# Fitting a minibinder to an Mrr domain protein

The target is a type IV restriction endonuclease Mrr domain-containing protein from Thermoprotei, possibly just one domain of it. The binding site is mostly helical: a patch of leucine, isoleucine and alanine bordered by charged and polar side chains.

Target sequence: MIGELLNEVLRELEKLGFRVTCGAKLRGASGYEHVFEALIEEPERGTVAVIKASERVGTEHVLPLLAHRIDLRVQEVVIARYVEREAKQLLEAAGMRIVKVNTTTKASDVAKLLCEMLKGRERLNSDGL

Starting minibinder, 71 residues: MLEEFKRYVREKYGFSPEDRPDFILLVYMFAYLREKVREARRRGGPAARLLERLYRRLFRILKREARRFFS

Predicted complex (target, then binder):
Amino acid sequence: MIGELLNEVLRELEKLGFRVTCGAKLRGASGYEHVFEALIEEPERGTVAVIKASERVGTEHVLPLLAHRIDLRVQEVVIARYVEREAKQLLEAAGMRIVKVNTTTKASDVAKLLCEMLKGRERLNSDGL
Amino acid sequence: MLEEFKRYVREKYGFSPEDRPDFILLVYMFAYLREKVREARRRGGPAARLLERLYRRLFRILKREARRFFS
């Protein structure tokens, strides 16, 4: 279910001008390869985000994401049906984006939200922090 | 426990703990502690309660450092 939604979201993002790759691998500064459900690029800016998608996100899922973020320095977006309280606190502390979905969530709505997040991220990066 | 932790990090992630920034080490220490807490919960008793308190304390530290590091 979440995999089907993600595929539709990625198609919608392509319509909005992004280049998307499913099942992406990125090698970090540590030499360790990190695997994501999707990688999102803008033609003029390169990689702007990676997506982790799961029905449930707990602390066991977040800890690798923290390591990925340090090693790769890319924006990570989490798409999940359920996010455990501690996992949510860690994601928020690290400034990671969370998109909570359910059975009625439309892929176009998620894609639009992601587009807005990525444009907002551009402004945050411009602040130089 | 220190040697066990170092072995865990090397086997799981392929690097020595001494070679990484303090925040990365904190993340892996928390992951290791989380596994120990889960094991202790199955046994119960005073040791489990002590580990729970340490876990909660380390979790607060991890949140604080995440905010500082990624801000």

All structures and binding outcomes here are computed, and none has been checked by experiment. Each round makes its substitutions on the running best, initially the starting design, which meets the target with its second and third helices.

## Helix 3 and the C-terminus

Round 1. What does Y55F do in the binder's third helix?

Prediction: Predicted binding is greatly reduced, and the starting design stays. Binder Tyr55 lies against target Glu86 and hydrogen-bonds to it, whereas the variant has no reliable docking. Phenylalanine lacks only the hydroxyl, which suggests that this hydrogen bond matters.

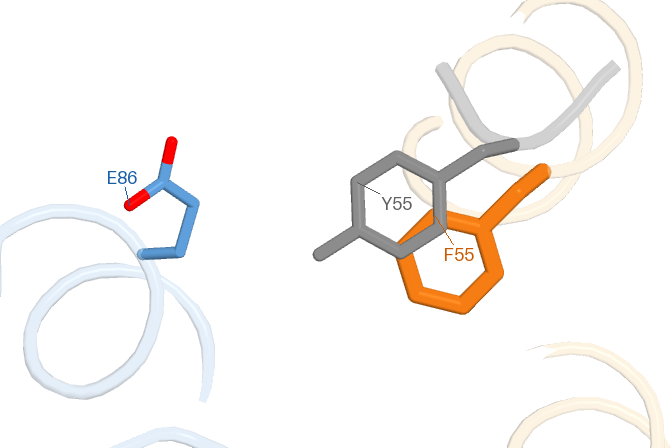
Y55F beside target Glu86, with the old side chain in gray, the new one in orange and target residues in blue. Dashes in these pictures mark polar contacts in a single prediction; only those that persist from model to model count as bonds in the text.

Round 2. How do R20Q, F59E, L62Y and F70R fare together?

Prediction: The calculation strongly disfavors the set, which is dropped. Binder Arg20 only grazes target Ser30, but Phe59 covers target Glu86, Gln89 and Leu90, Leu62 meets Leu90, and Phe70 rests on Arg69, Ile70 and Ala94. The variant cannot be placed with confidence. Replacing two packed rings with charges is a plausible cause, though no substitution is isolated.

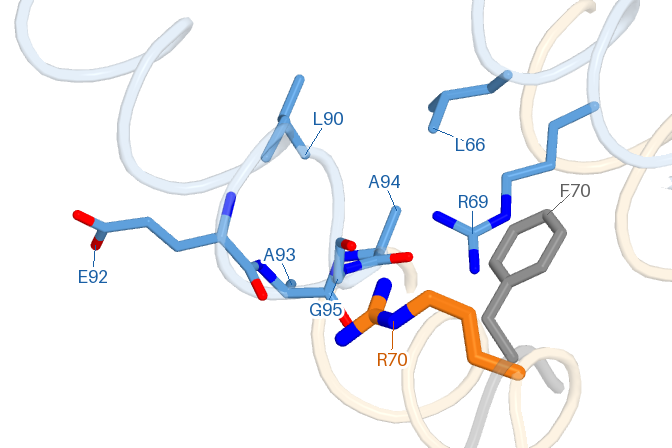
F70R overlaid on the earlier pose, near target Arg69, Ala93 and Ala94.

Round 3. What follows from S71Q at the binder's C-terminus?

Prediction: The variant is a better predicted binder and becomes the running best. Ser71 has no lasting contact, while Gln71 hydrogen-bonds to the backbone of target Glu92 and Ala93 and touches Gly95. The longer side chain apparently reaches backbone groups that serine cannot.

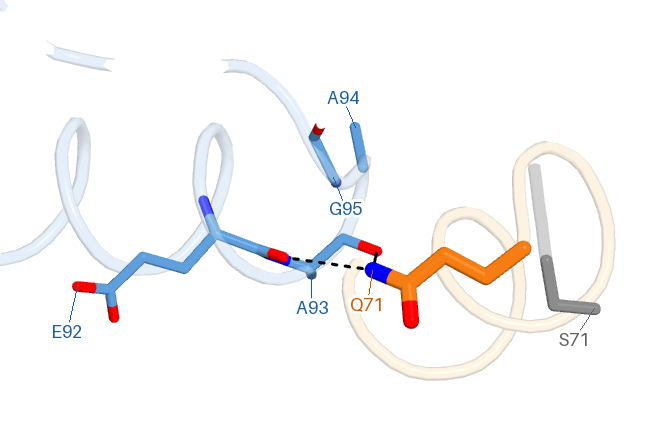
S71Q with target Glu92, Ala93, Ala94 and Gly95.

Round 4. F69E replaces a ring with an acid in helix 3. How does the complex respond?

Prediction: F69E is predicted to stabilize the complex and is carried forward. Both side chains lie against target Ile70, so the contacts do not explain the gain, although they suggest that touching Ile70 from here requires no ring.

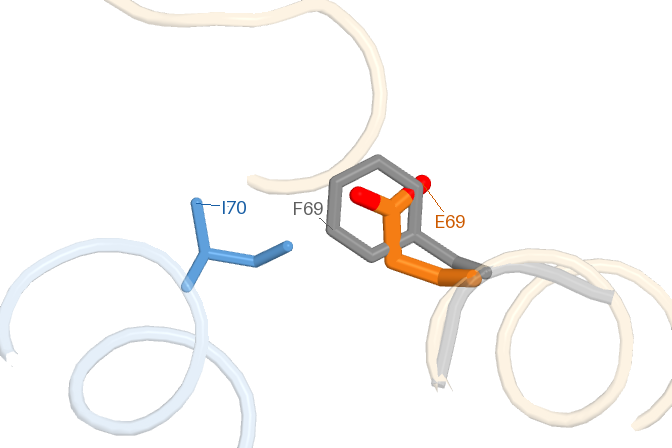
F69E beside target Ile70.

## Helix 2 and the preceding loop

Round 5. What is the effect of F23V in helix 2?

Prediction: It is predicted to weaken binding sharply and is discarded. Binder Phe23 spans target Leu66 and Ile70, but Val23 keeps no consistent contact. Elsewhere, binder Ala66 leaves target Ala94, and binder Arg34 trades packing for a hydrogen bond at target Thr59. Valine is probably too short to reach the hydrophobic patch.

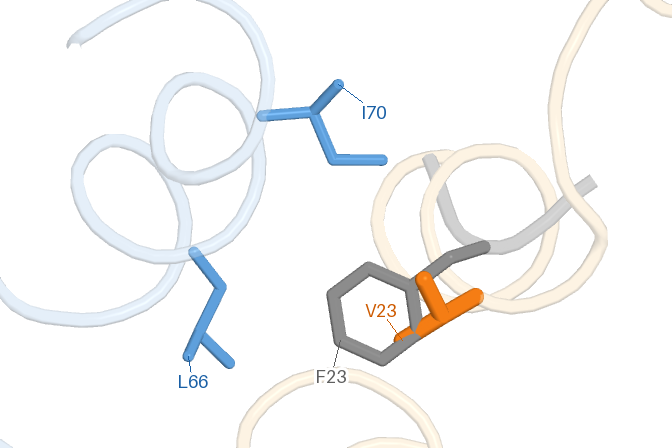
F23V with target Leu66 and Ile70.

Round 6. What happens when F15G and A31G introduce two glycines?

Prediction: Predicted binding is improved, and both join the running best. Binder Phe15 leans on target Tyr32, which Gly15 merely brushes; position 31 hardly touches target Leu63 in either form. Meanwhile, binder Tyr13 gains contacts with target Leu63, Pro64 and Ala67. A more flexible loop may let that ring settle onto the patch, but neither glycine is tested alone.

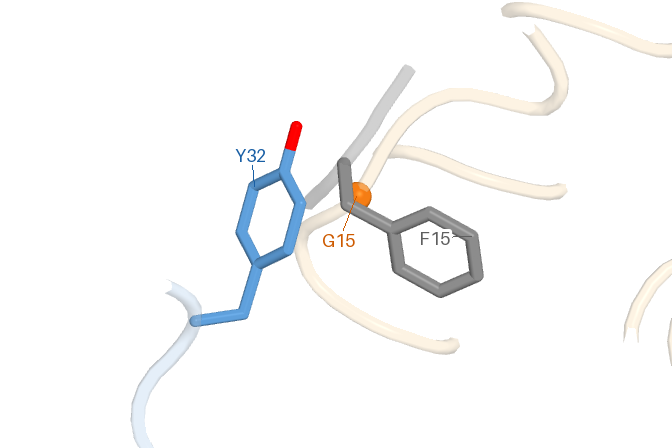
F15G beside target Tyr32.

## Around target Ala93 and Ala94

Round 7. How does helix 3 respond to K63I with A66L?

Prediction: The pair makes a poorer predicted binder and is not kept. Ile63 loses the lysine's hydrogen bond to target Gln89 but adds contact with Leu90. Binder Leu66 retains the alanine's contacts with target Ala93 and Ala94 and also reaches target Leu66, which binder Phe23 now leaves. Binder Arg67 also loses its backbone hydrogen bond to target Ala93. The new packing seems to come at the expense of existing interactions.

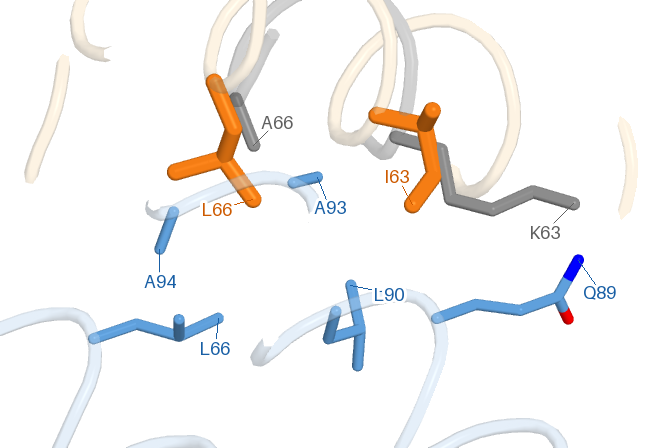
K63I and A66L with target Leu66, Gln89, Leu90, Ala93 and Ala94.

Round 8. What does A66L do alone?

Prediction: It is predicted to destabilize the complex severely, so Ala66 stays. The leucine again reaches target Leu66 as binder Phe23 loses it. Binder Tyr13 and Glu69 also leave target Ala67 and Ile70, respectively, and gains such as a hydrogen bond from binder Arg20 to target Ser30 do not compensate. The leucine and Phe23 may be competing for space.

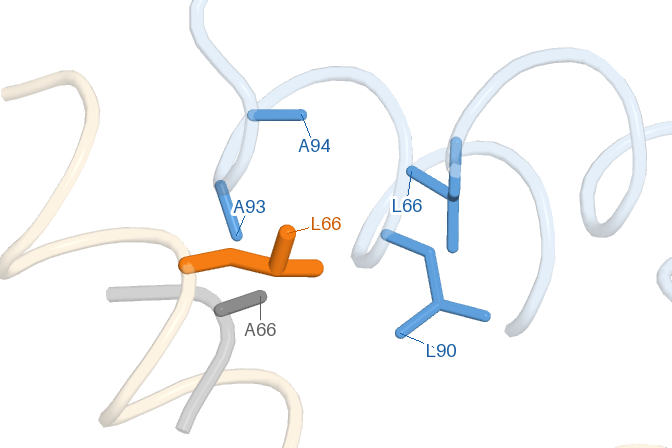
A66L among target Leu66, Leu90, Ala93 and Ala94.

Round 9. And what does K63I do alone?

Prediction: Predicted binding is essentially unchanged, and Lys63 remains. Isoleucine keeps contact with target Gln89 and Ala93 and adds Leu90, but the hydrogen bond to Gln89 disappears, as does binder Arg67's backbone bond to Ala93. Extra nonpolar contact may roughly offset these losses. This points to A66L as the main liability in round 7.

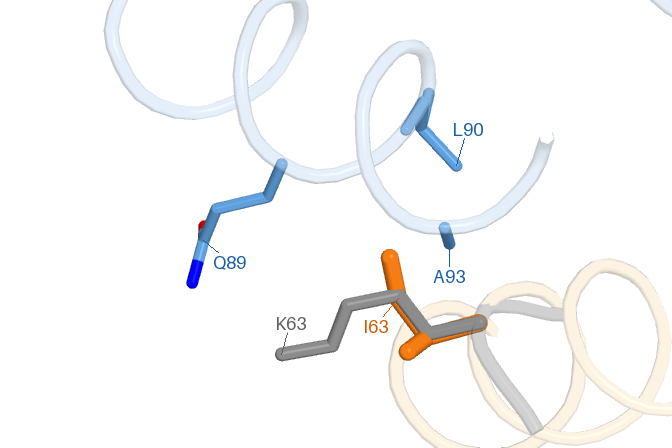
K63I with target Gln89, Leu90 and Ala93.

Round 10. What comes of combining F23W and A66M?

Prediction: The combination is heavily disfavored by the calculation and is set aside. Binder Phe23 covers target Leu66 and Ile70, and binder Ala66 sits against target Ala93 and Ala94. With both enlarged, no dependable complex emerges. Crowding would fit this result, although the two effects cannot be separated.

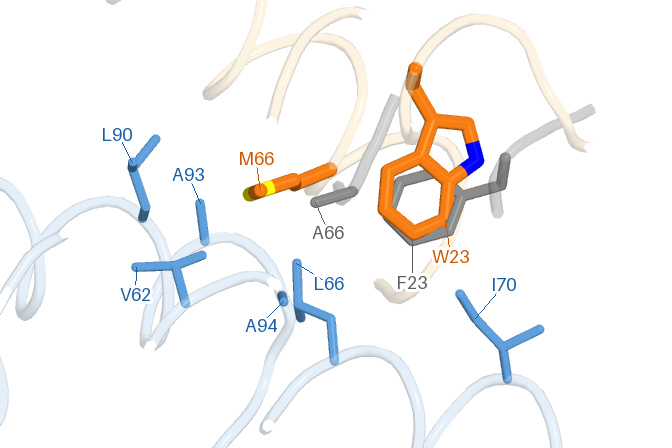
F23W and A66M near target Leu66, Ile70, Ala93 and Ala94.

## The face over target Leu63 and Leu90

Round 11. How does the design fare with I24L, V27Q, F30K and E69F?

Prediction: It is a much poorer predicted binder, and the running best stands. Beforehand, binder Ile24 touches target Ile70, Val27 touches Leu63 and Leu66, and Phe30 touches Leu63. The variant docks differently: all three positions disengage, and binder residue 69 moves from target Ile70 to Gln89. Glutamine and lysine are costly to bury against leucines, making them likely but unproven causes.

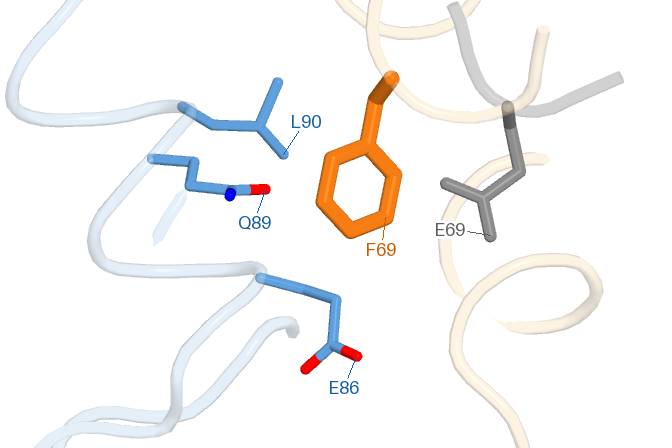
E69F, with the old binder overlaid on the new pose, near target Glu86, Gln89 and Leu90.

Round 12. What does F59Q do in the middle of helix 3?

Prediction: Predicted binding falls steeply, so Phe59 is retained. Its ring lies across target Glu86, Gln89 and Leu90, whereas Gln59 finds no stable partner and the binder shifts pose. The ring probably packs against the carbon portions of the polar residues as well as the leucine, a role an amide fills poorly.

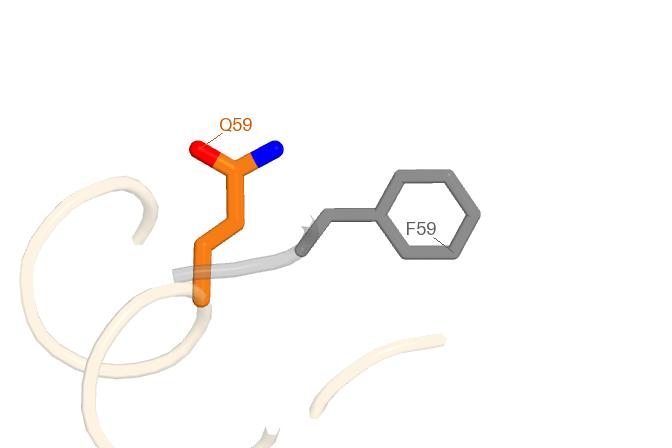
F59Q, with the old binder overlaid on the new pose and no target residue near enough to draw.

Round 13. One helical turn along, what is the effect of L62E?

Prediction: L62E is predicted to weaken binding greatly and is rejected. Binder Leu62 rests on target Leu90, while the glutamate variant has no convincing placement. Burying a carboxylate against leucine would cost it water without supplying a polar partner, which may explain the loss.

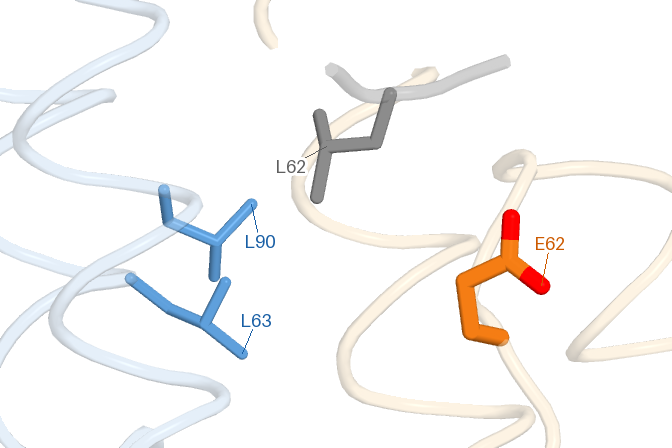
L62E overlaid on the earlier pose, with target Leu63 and Leu90.

Round 14. How do two aromatics, A66Y and R67W, affect the interface?

Prediction: They are predicted to destabilize the complex badly, and neither is kept. Binder Ala66 touches target Ala93 and Ala94, and Arg67 comes close enough to Ala93 for a backbone hydrogen bond. The variant yields no trustworthy pose, perhaps because so close an approach leaves little room for large rings.

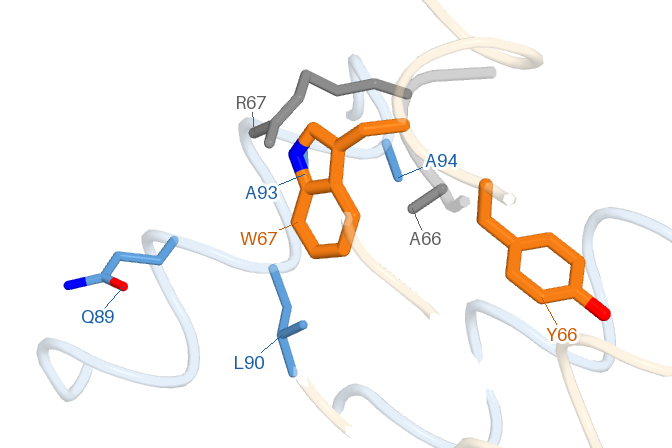
A66Y and R67W overlaid on the earlier pose, near target Gln89, Leu90, Ala93 and Ala94.

Round 15. What follows from F59G?

Prediction: The calculation strongly disfavors it, leaving the running best as it is. Glycine removes the side chain covering target Glu86, Gln89 and Leu90, and docking becomes uncertain. It may also loosen the helix, but since helix-friendly glutamine fares poorly too, lost packing is the simpler inference.

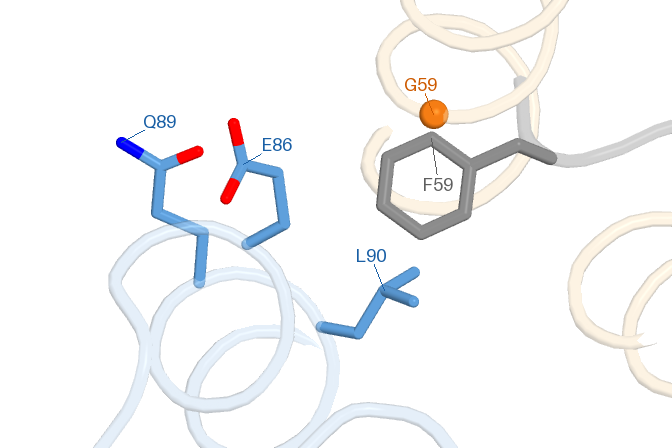
F59G with target Glu86, Gln89 and Leu90.

Round 16. What is the joint effect of G14N, Y55V, F59W and L62M?

Prediction: Predicted binding is much reduced, and all four are dropped. Binder Gly14 only skims target Tyr32, but Tyr55, Phe59 and Leu62 together cover target Glu86, Gln89 and Leu90. No reliable arrangement is found for the variant. Losing the Tyr55 hydroxyl could suffice, as in round 1, so this says little about tryptophan or methionine individually.

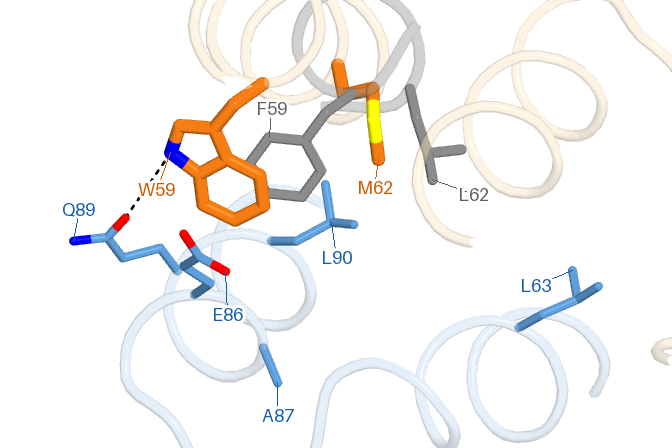
F59W and L62M near target Leu63, Glu86, Gln89 and Leu90.

## Around target Ala67 and Ile70

Round 17. What does I24L do by itself?

Prediction: Predicted binding stays about the same, and Ile24 is kept. Both isomers touch target Ile70, and leucine also reaches Ala67 without evident benefit. This tolerance suggests that the loss in round 11 comes mainly from the other substitutions.

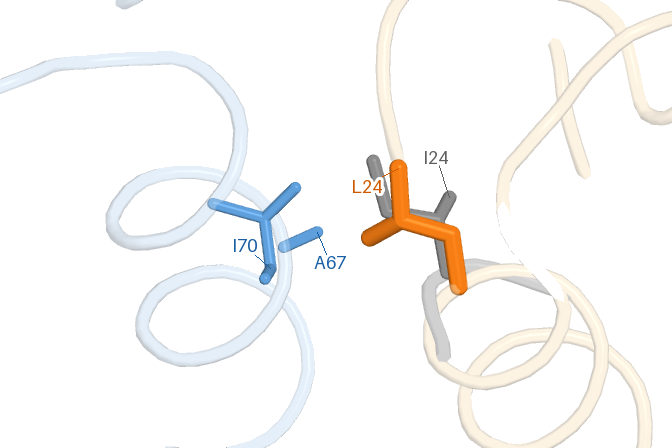
I24L with target Ala67 and Ile70.

Round 18. How do Y13F, P17V, F23L and A66L fare together?

Prediction: The set is favored by the calculation and becomes the running best. Phe13 keeps the tyrosine's contacts with target Leu63, Pro64 and Ala67, while position 17 has no regular contact either way. Binder Leu23 holds target Ile70 but gives up target Leu66, which binder Leu66 now reaches alongside Ala93 and Ala94. Binder Arg20 gains a salt bridge with target Asp71, and binder Glu69 leaves target Ile70 to form one with Arg73. A smaller residue at 23 may make room for the leucine disfavored in round 8, although no variant isolates that pairing.

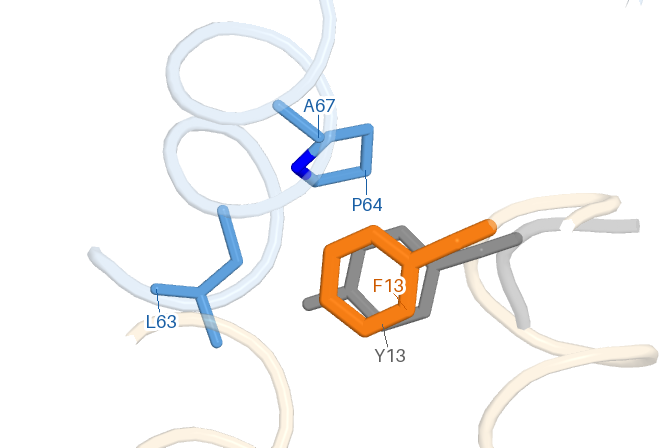
Y13F with target Leu63, Pro64 and Ala67.

## The whole interface

The round 18 design is the best overall and a far better predicted binder than the start. It carries Y13F, F15G, P17V, F23L, A31G, A66L, F69E and S71Q.

Final sequence: MLEEFKRYVREKFGGSVEDRPDLILLVYMFGYLREKVREARRRGGPAARLLERLYRRLFRILKRELRREFQ

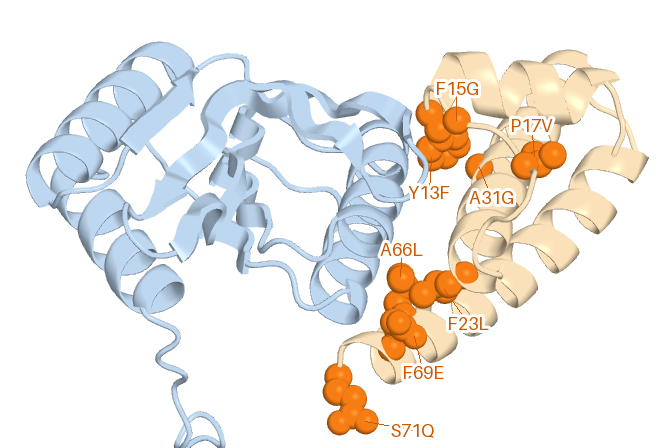
The final complex, with the target in pale blue, the binder in pale orange and side chains that differ from the start as orange spheres.

The predictions favor a continuous nonpolar face on the binder. Phe13, Val27 and Phe30 gather around target Leu63, while binder Leu23, Ile24 and Phe70 surround target Ile70; position 24 also tolerates leucine. Over target Leu90, the preferred binder residues are phenylalanine at 59 and leucine at 62.

At the rim, they favor matched polar groups: binder Tyr55 hydrogen-bonded to target Glu86, and salt bridges from binder Arg34 to Glu60 and Glu86, Arg20 to Asp71, and Glu69 to Arg73. Binder Lys63 and Arg67 hydrogen-bond to target Gln89 and Ala93, respectively, though the lysine is replaceable by isoleucine. Glutamine at 71 is favored when introduced, but is not among the final design's steady contacts.

The calculations disfavor removing the binder's Tyr55 hydroxyl, putting polar or charged residues into the nonpolar face, and shortening position 23 to valine or 59 to glycine. Binder positions 23 and 66 appear best chosen together: added bulk at 66 is disfavored in every variant with an aromatic at 23, while the best predicted design has leucine at both.